The starting design is a nanobody of 115 residues directed against bacteriohemerythrin, a bacterial protein.

Target sequence: MQRFAWTEQLQTGVPMIDIQHKELVCAVNDLADAIEQGRGSAAIKQLIAFMKYYAEWHFGNEESCAEKYQCPLAEVNRCAHKQFIEMIEELQQQYRDSQADAAIATQIHGKLADWLVNHIMKIDKQIGQHICAHASG

Starting nanobody sequence: QVQLVESGGGLVQAGGSLRLSCAASGFTSSIDTAAWYRQAPGKEREWVAAIHIDFNFIKYADSVKGRFTISRDNAKNTVYLQMNSLKPEDTAVYYCYVYYDKWYWGQGTQVTVSA

Co-folded model of the target and the binder:
Amino acid sequence: MQRFAWTEQLQTGVPMIDIQHKELVCAVNDLADAIEQGRGSAAIKQLIAFMKYYAEWHFGNEESCAEKYQCPLAEVNRCAHKQFIEMIEELQQQYRDSQADAAIATQIHGKLADWLVNHIMKIDKQIGQHICAHASG
Amino acid sequence: QVQLVESGGGLVQAGGSLRLSCAASGFTSSIDTAAWYRQAPGKEREWVAAIHIDFNFIKYADSVKGRFTISRDNAKNTVYLQMNSLKPEDTAVYYCYVYYDKWYWGQGTQVTVSA
């Protein structure tokens, strides 16, 4: 199961955002570890719930910053965040309905990891660079 | 060297139309996100419209919805702002703002809408 190393390529340039993104990357890797180690459904459910909670909090911070600096991607970002929360809720339901099937847990990890890295690289970096250019001015 | 050049500004009567262009040069790949901002005398610069290539999203400020249309021509590496039903409050310097490897500002083009 794939892990993501935190690299400078993922940095947005906004320290608060970068710290929060690093925590989300760590949480995705912790989920992979839990699945591969066979830690059981309670641990997997707790890790997914933590990621949803942390992501919601992180999204609130990021959306506030994008709005404050009038970033052109503010609304695009808000829509993407809403879709992610809906996706994680659907995946949580699928995991419960499958009676904690390990194959479903692996699928959940893959979707969360792919979404997170793609979102950082395509949206959050542009927001971060916009904030950096305007906050110091 | 990256350069953004706006054109198409000018003086127009209320109810009229203008089309702004922002031609980008010095890029080796296409623009990822493009936006228009404007700054009226004595006011802060404000966002007007944005278009994001990868998500095919277009967004407008409420003050211009239904009157302005942002578009792009990838072959010409150019972003447009079609402004219809212009009002005196649309008078401002209009700037394009483009993401390639970082954000770049254009020099601005003056739009003046007379009563």

Residues are numbered sequentially along each chain, without an antibody numbering scheme. All the structures and binding effects described here come from computation, not from experiment.

The nanobody lies across a target loop, Q70 to L73, and the helical surface beside it. Target P72 is surrounded by the nanobody's A35, Y37, W47, A50, Y97 and W103, and Y37 also hydrogen-bonds to the backbone of target Q70. In CDR1, D32 and T33 both hydrogen-bond to target Q126, while T33 touches target L73. In CDR2, H52, F55, F57 and K59 rest against target L73, I123, V76 and E75, respectively, and D54 forms a salt bridge with target K122. The CDR3 aromatics Y97, Y99 and W103 together cover target Q126, Q129 and H130.

Each mutant is made from the best design so far, called the current lead, and is compared with it. All mutations are in the nanobody.

K102Q, in CDR3, is predicted to be harmless, with no appreciable change in affinity. The lysine only grazes target Q129, and the glutamine makes no lasting contact with the target. Removing the positive charge while keeping a long polar side chain seems to matter little at this edge of the interface. The starting design remains the current lead.

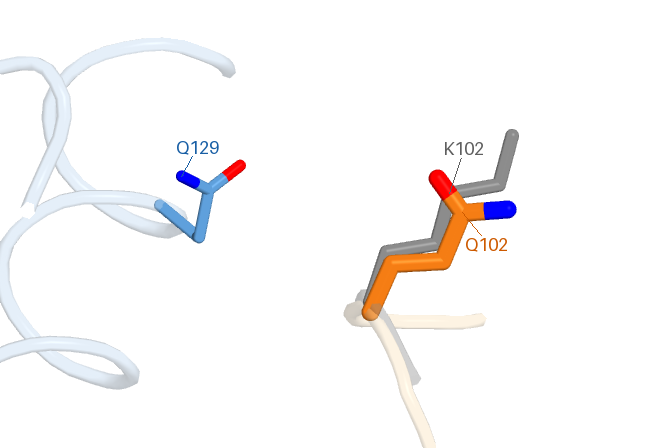
K102Q is shown beside target Q129, with the old side chain in gray, the new one in orange and the target in blue. Throughout, dashed lines are the polar contacts of just the one model drawn; the text goes by what most predictions agree on, which may be fewer bonds.

D101S, one position earlier in the same loop, is expected to leave affinity about where it was. The aspartate brushes target Q129, whereas the shorter, uncharged serine has no steady partner. Elsewhere, nanobody W47 picks up contact with target E75, and K59 with target C79, but these additions bring no clear benefit. A longer set of contacts does not necessarily make a better design, and D101 is kept.

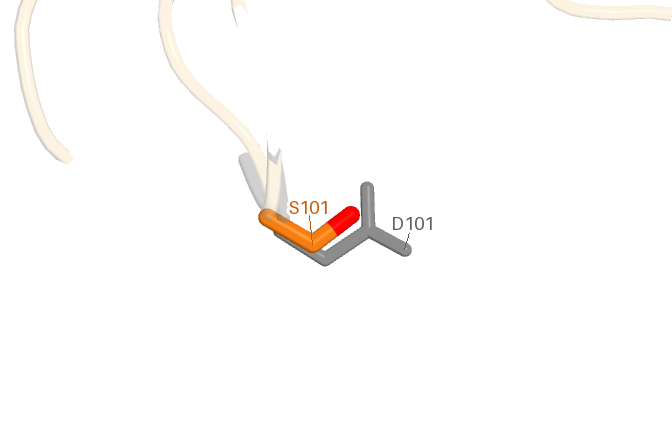
D101S is shown in close-up, with no target residue near enough to be drawn.

F55L, in CDR2, gives a predicted gain in affinity. The phenylalanine lies against target I123; the leucine keeps that contact and also meets target K122. Although lysine ends in a charge, its stem is hydrocarbon, so K122 and I123 together can offer a nonpolar surface. A branched aliphatic side chain may fit that surface more closely than a flat, rigid ring does. The F55L mutant becomes the current lead.

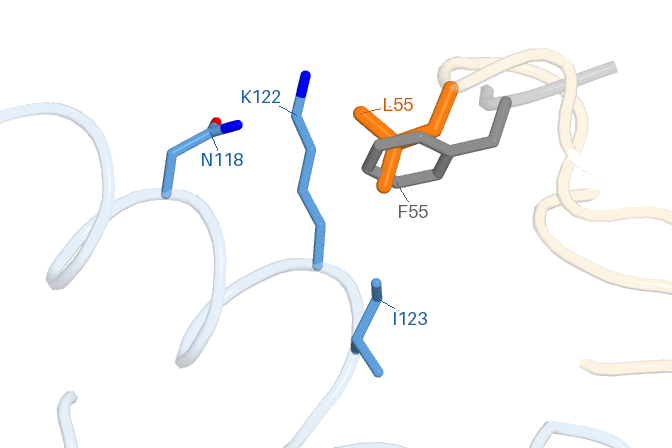
F55L is shown with target N118, K122 and I123.

K102Q, now made in the F55L background, is predicted to be neutral. This time lysine and glutamine both make only glancing contact with target Q129. The agreement between the two backgrounds suggests that the charge at position 102 contributes little to either design. The current lead keeps its lysine.

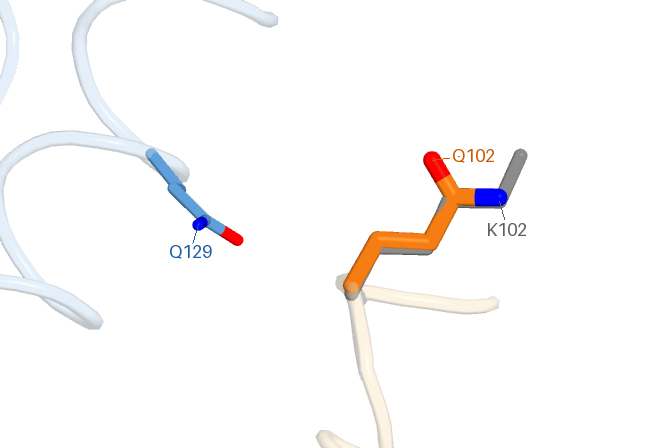
K102Q is shown in the F55L background, next to target Q129.

W103N, in CDR3, produces a large predicted loss. The tryptophan spans target P72, Q126, Q129 and H130 and hydrogen-bonds to the backbone of Q126, thereby touching both the loop and a helix. With asparagine in its place, the nanobody cannot be positioned reliably on the target, so there are no new contacts to interpret. Asparagine can donate a hydrogen bond, but it has neither the reach nor the broad surface of an indole ring. The likely explanation is that the mutation removes a central anchor, and W103 stays.

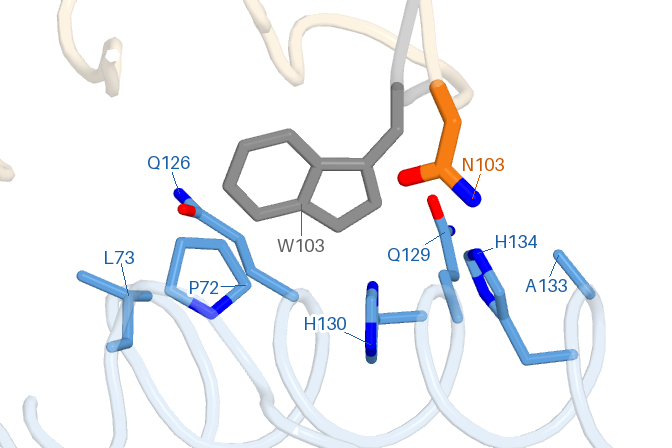
W103N is overlaid on the earlier design's pose, among target P72, L73, Q126, Q129, H130, A133 and H134.

D32Y, in CDR1, is expected to reduce affinity. The aspartate hydrogen-bonds to target Q126, while the tyrosine finds no stable contact at all. Tyrosine has a hydroxyl group, but carries it at the far end of a ring, probably too far out to serve a partner that a short side chain can reach. The added bulk supplies no compensating packing, and the mutation is dropped.

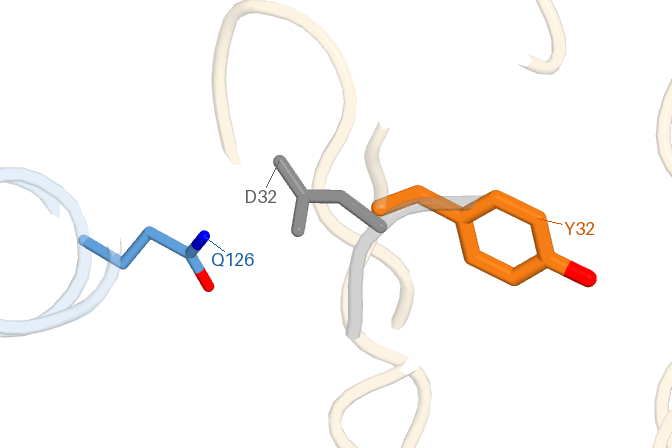
D32Y is shown with target Q126.

D32T, at the same position, is expected to enhance affinity. Threonine preserves the hydrogen bond to target Q126. Elsewhere, nanobody W47 gains a hydrogen bond to the backbone of target P72, while A35 loses its contact with that proline. Glutamine is uncharged, so its partner need not carry a charge, and a hydroxyl is generally less costly to withdraw from water than a carboxylate. Taken with D32Y, this suggests that position 32 suits a short polar residue, with neutral threonine preferred to aspartate. D32T/F55L is now the current lead.

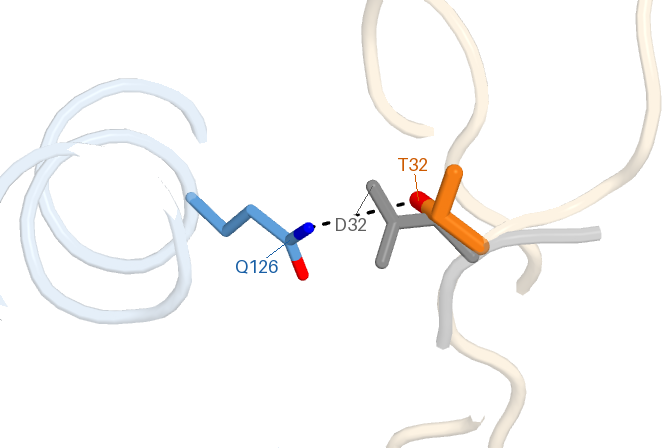
D32T is shown alongside target Q126.

T33S, next door in CDR1, is predicted to be helpful. Serine does what threonine did, lying against target L73 and hydrogen-bonding to target Q126, but with one methyl group fewer. The differences appear around it: nanobody A35 regains target P72, K102 settles against target Q129, and W103 extends its contact to target L73, while H52 gives up L73. One reading is that the methyl group slightly crowded the interface, and that its removal lets the neighboring residues sit closer. The current lead becomes D32T/T33S/F55L.

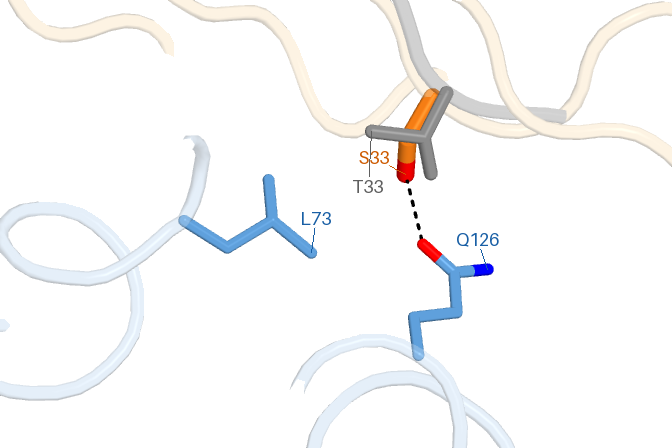
T33S is shown with target L73 and Q126.

I51T, in CDR2, brings neither a predicted gain nor a predicted loss. Isoleucine and threonine alike make only marginal contact with target L73. Both branch at the beta carbon, so the exchange alters polarity more than shape, and the target seems too distant to register the difference. I51 is retained.

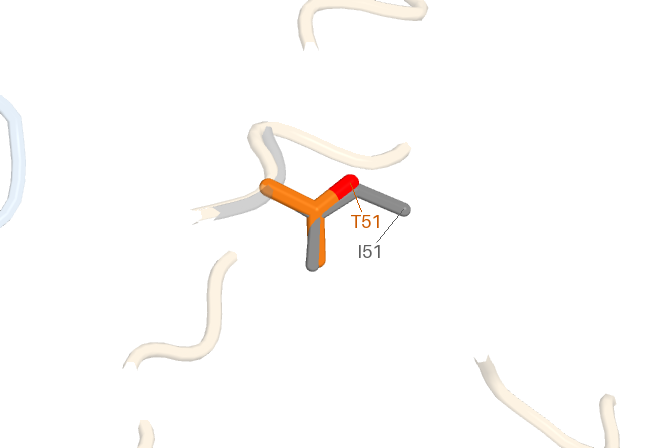
I51T is shown on its own, since no target residue lies close enough to be drawn.

Y99F, in CDR3, is predicted to be harmless, though no improvement. Both rings lie against target Q126 and Q129. The hydrogen bond that Y99 makes to Q129 in the starting design is already absent from the current lead, which may be why the hydroxyl can be removed at no evident cost. The ring appears to be the useful part of this residue. The current lead continues with tyrosine.

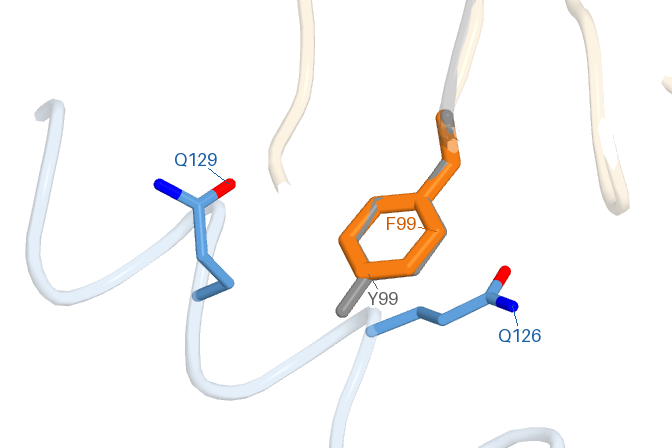
Y99F is shown with target Q126 and Q129.

S33E, back in CDR1, is expected to reduce affinity sharply. The serine touches target L73 and hydrogen-bonds to target Q126, but the glutamate mutant yields no dependable binding arrangement. If even the methyl group of threonine is a burden here, a longer side chain would be hard to accommodate. Glutamate would also bring a charge close to the nonpolar L73. Size and charge could both contribute, and S33 is kept.

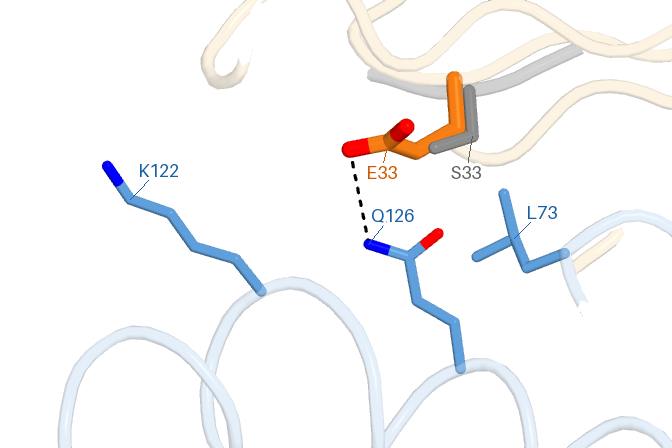
S33E is shown with target L73, K122 and Q126.

Y99L results in a predicted loss. Where tyrosine covers target Q126 and Q129, leucine reaches only Q126. The backbone of nanobody D101 gains a hydrogen bond to Q129, but T32 loses its bond to Q126, F57 loses contact with target C79, and K102 comes away from Q129. Since phenylalanine is tolerated, the comparison suggests that hydrophobicity alone is insufficient and that a broad, flat ring is needed to cover both glutamines. The same residue that improves on an aromatic at position 55 is thus a poorer choice at position 99, and it is not adopted.

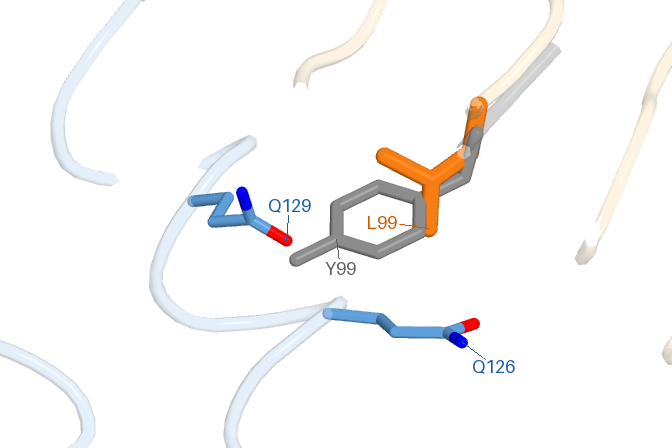
Y99L is shown beside target Q126 and Q129.

Y99R is predicted to be very harmful. In place of the ring's packing on both glutamines, arginine lies against target Q126 and hydrogen-bonds to target Q129. Nanobody D101 adds a backbone hydrogen bond to Q129, and H52 touches target L73 again. However, T32 loses its hydrogen bond to Q126, W103 no longer packs against that residue, and F57 leaves target C79. A flexible, charged side chain apparently fails to support the arrangement around Q126, and the new hydrogen bonds do not make up the difference. The current lead is unchanged.

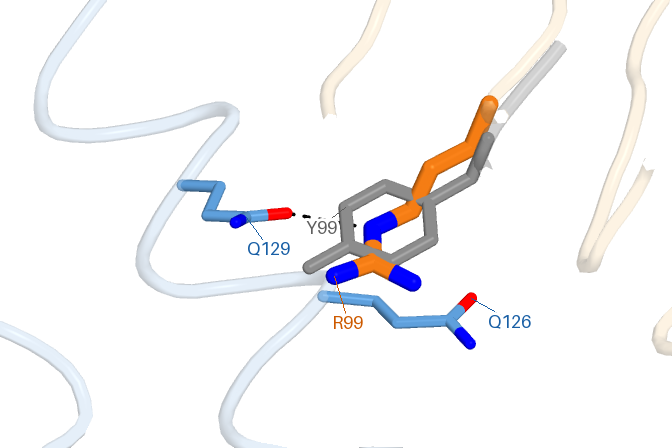
Y99R is shown together with target Q126 and Q129.

Y99E also carries a large predicted loss. The tyrosine's contacts with target Q126 and Q129 cannot be compared with those of glutamate, because the mutant has no reliably modelled position on the target. With either sign of charge faring badly, the problem is unlikely to be simple repulsion. Across the series, the predictions point to an aromatic ring as best, an aliphatic residue as weaker, and a charged residue as weaker still. Y99 stays.

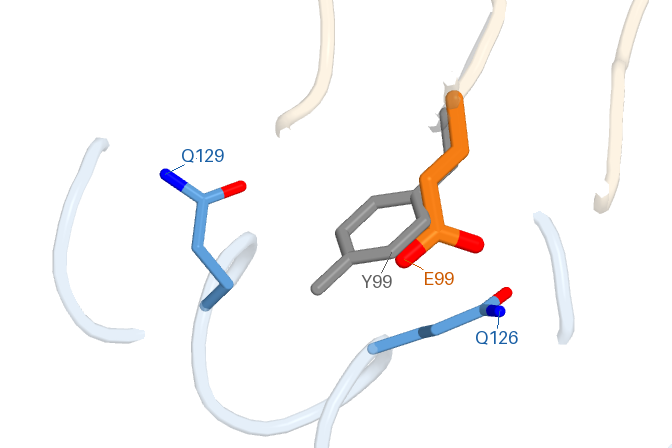
Y99E is overlaid on the earlier design's pose, next to target Q126 and Q129.

H52I, in CDR2, is expected to reduce affinity greatly. In the current lead, the histidine rests against target K122 and hydrogen-bonds to its backbone. Isoleucine cannot make that side-chain bond and instead contacts target L73, V76 and I123. This looks like a good hydrophobic match, yet nanobody T32 loses its hydrogen bond to target Q126, and F57 loses both target C79 and Q83. The histidine may help to hold CDR2 in register, so that exchanging its directional bond for nonpolar contact disturbs the surrounding interface. H52 is retained.

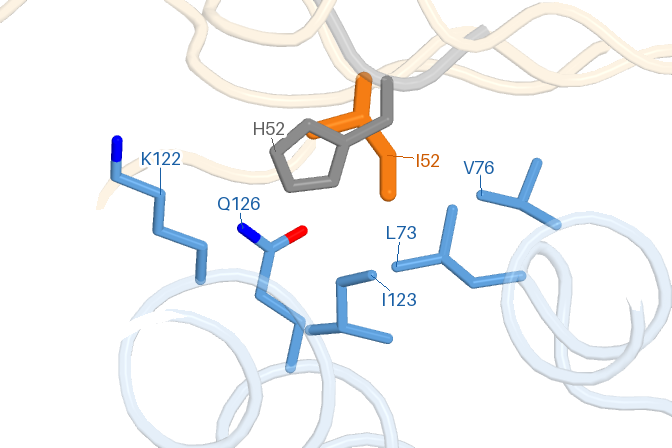
H52I is shown among target L73, V76, K122, I123 and Q126.

S33L, in CDR1, leads to a large predicted loss. Leucine touches target L73 and Q126, but lacks the serine's hydrogen bond to Q126. Although nanobody Y99 regains a hydrogen bond to target Q129, T32 also loses its bond to Q126, K102 leaves Q129, and W103 leaves L73. Those last two contacts are ones that appear with T33S. Serine, threonine, glutamate and leucine together suggest a tight site that favors a small residue bearing a hydroxyl. The mutation is not carried forward.

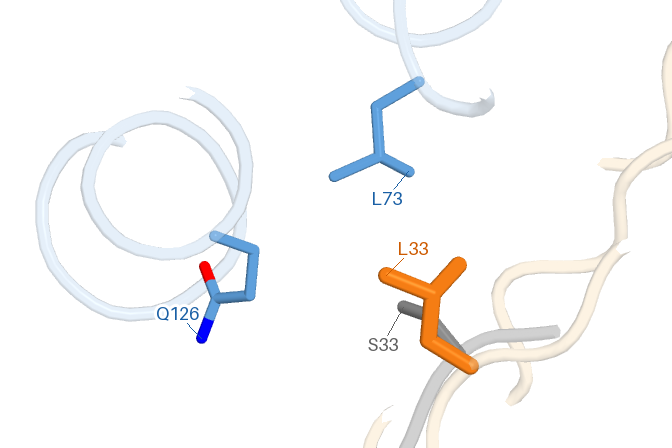
S33L is shown with target L73 and Q126.

The best design overall is D32T/T33S/F55L. It is predicted to bind far better than the starting nanobody, and its interface is modelled with confidence.

Final nanobody sequence: QVQLVESGGGLVQAGGSLRLSCAASGFTSSITSAAWYRQAPGKEREWVAAIHIDLNFIKYADSVKGRFTISRDNAKNTVYLQMNSLKPEDTAVYYCYVYYDKWYWGQGTQVTVSA

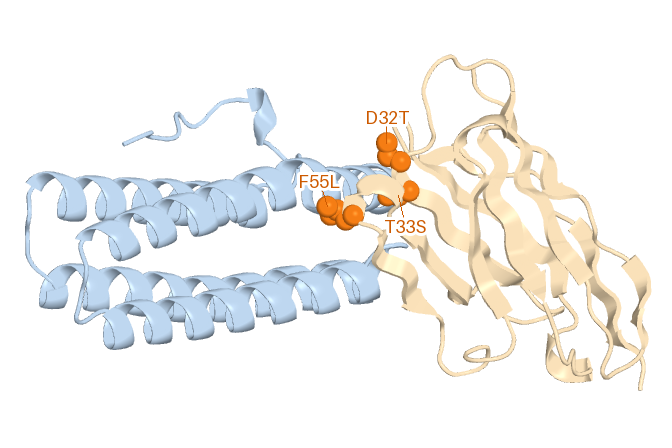
The whole final complex is shown with the target in pale blue, the nanobody in pale orange and the side chains that differ from the start as orange spheres.

Against this target, the predictions favor a binder that encloses the loop at P72 and L73 and holds the helical face around Q126. Nanobody W103 links these regions and appears to need its large ring. Y37, W47 and Y97 surround target P72, while F57 and K59 cover the helix from target E75 to Q83, although none of these residues is tested by mutation. Target Q126 is best served by short, neutral hydrogen-bonding residues, threonine at nanobody position 32 and serine at 33, with an aromatic ring at 99, either tyrosine or phenylalanine, lying over Q126 and Q129. Near target K122 and I123, the preferred pair is histidine at 52 for the backbone hydrogen bond and leucine at 55 for nonpolar packing. Positions 51, 101 and 102 tolerate the substitutions tried but gain nothing from them. The predictions argue against bulk at 32 or 33, a charged or nonaromatic residue at 99, a small replacement for W103, and the exchange of the hydrogen bond at 52 for hydrophobic contact.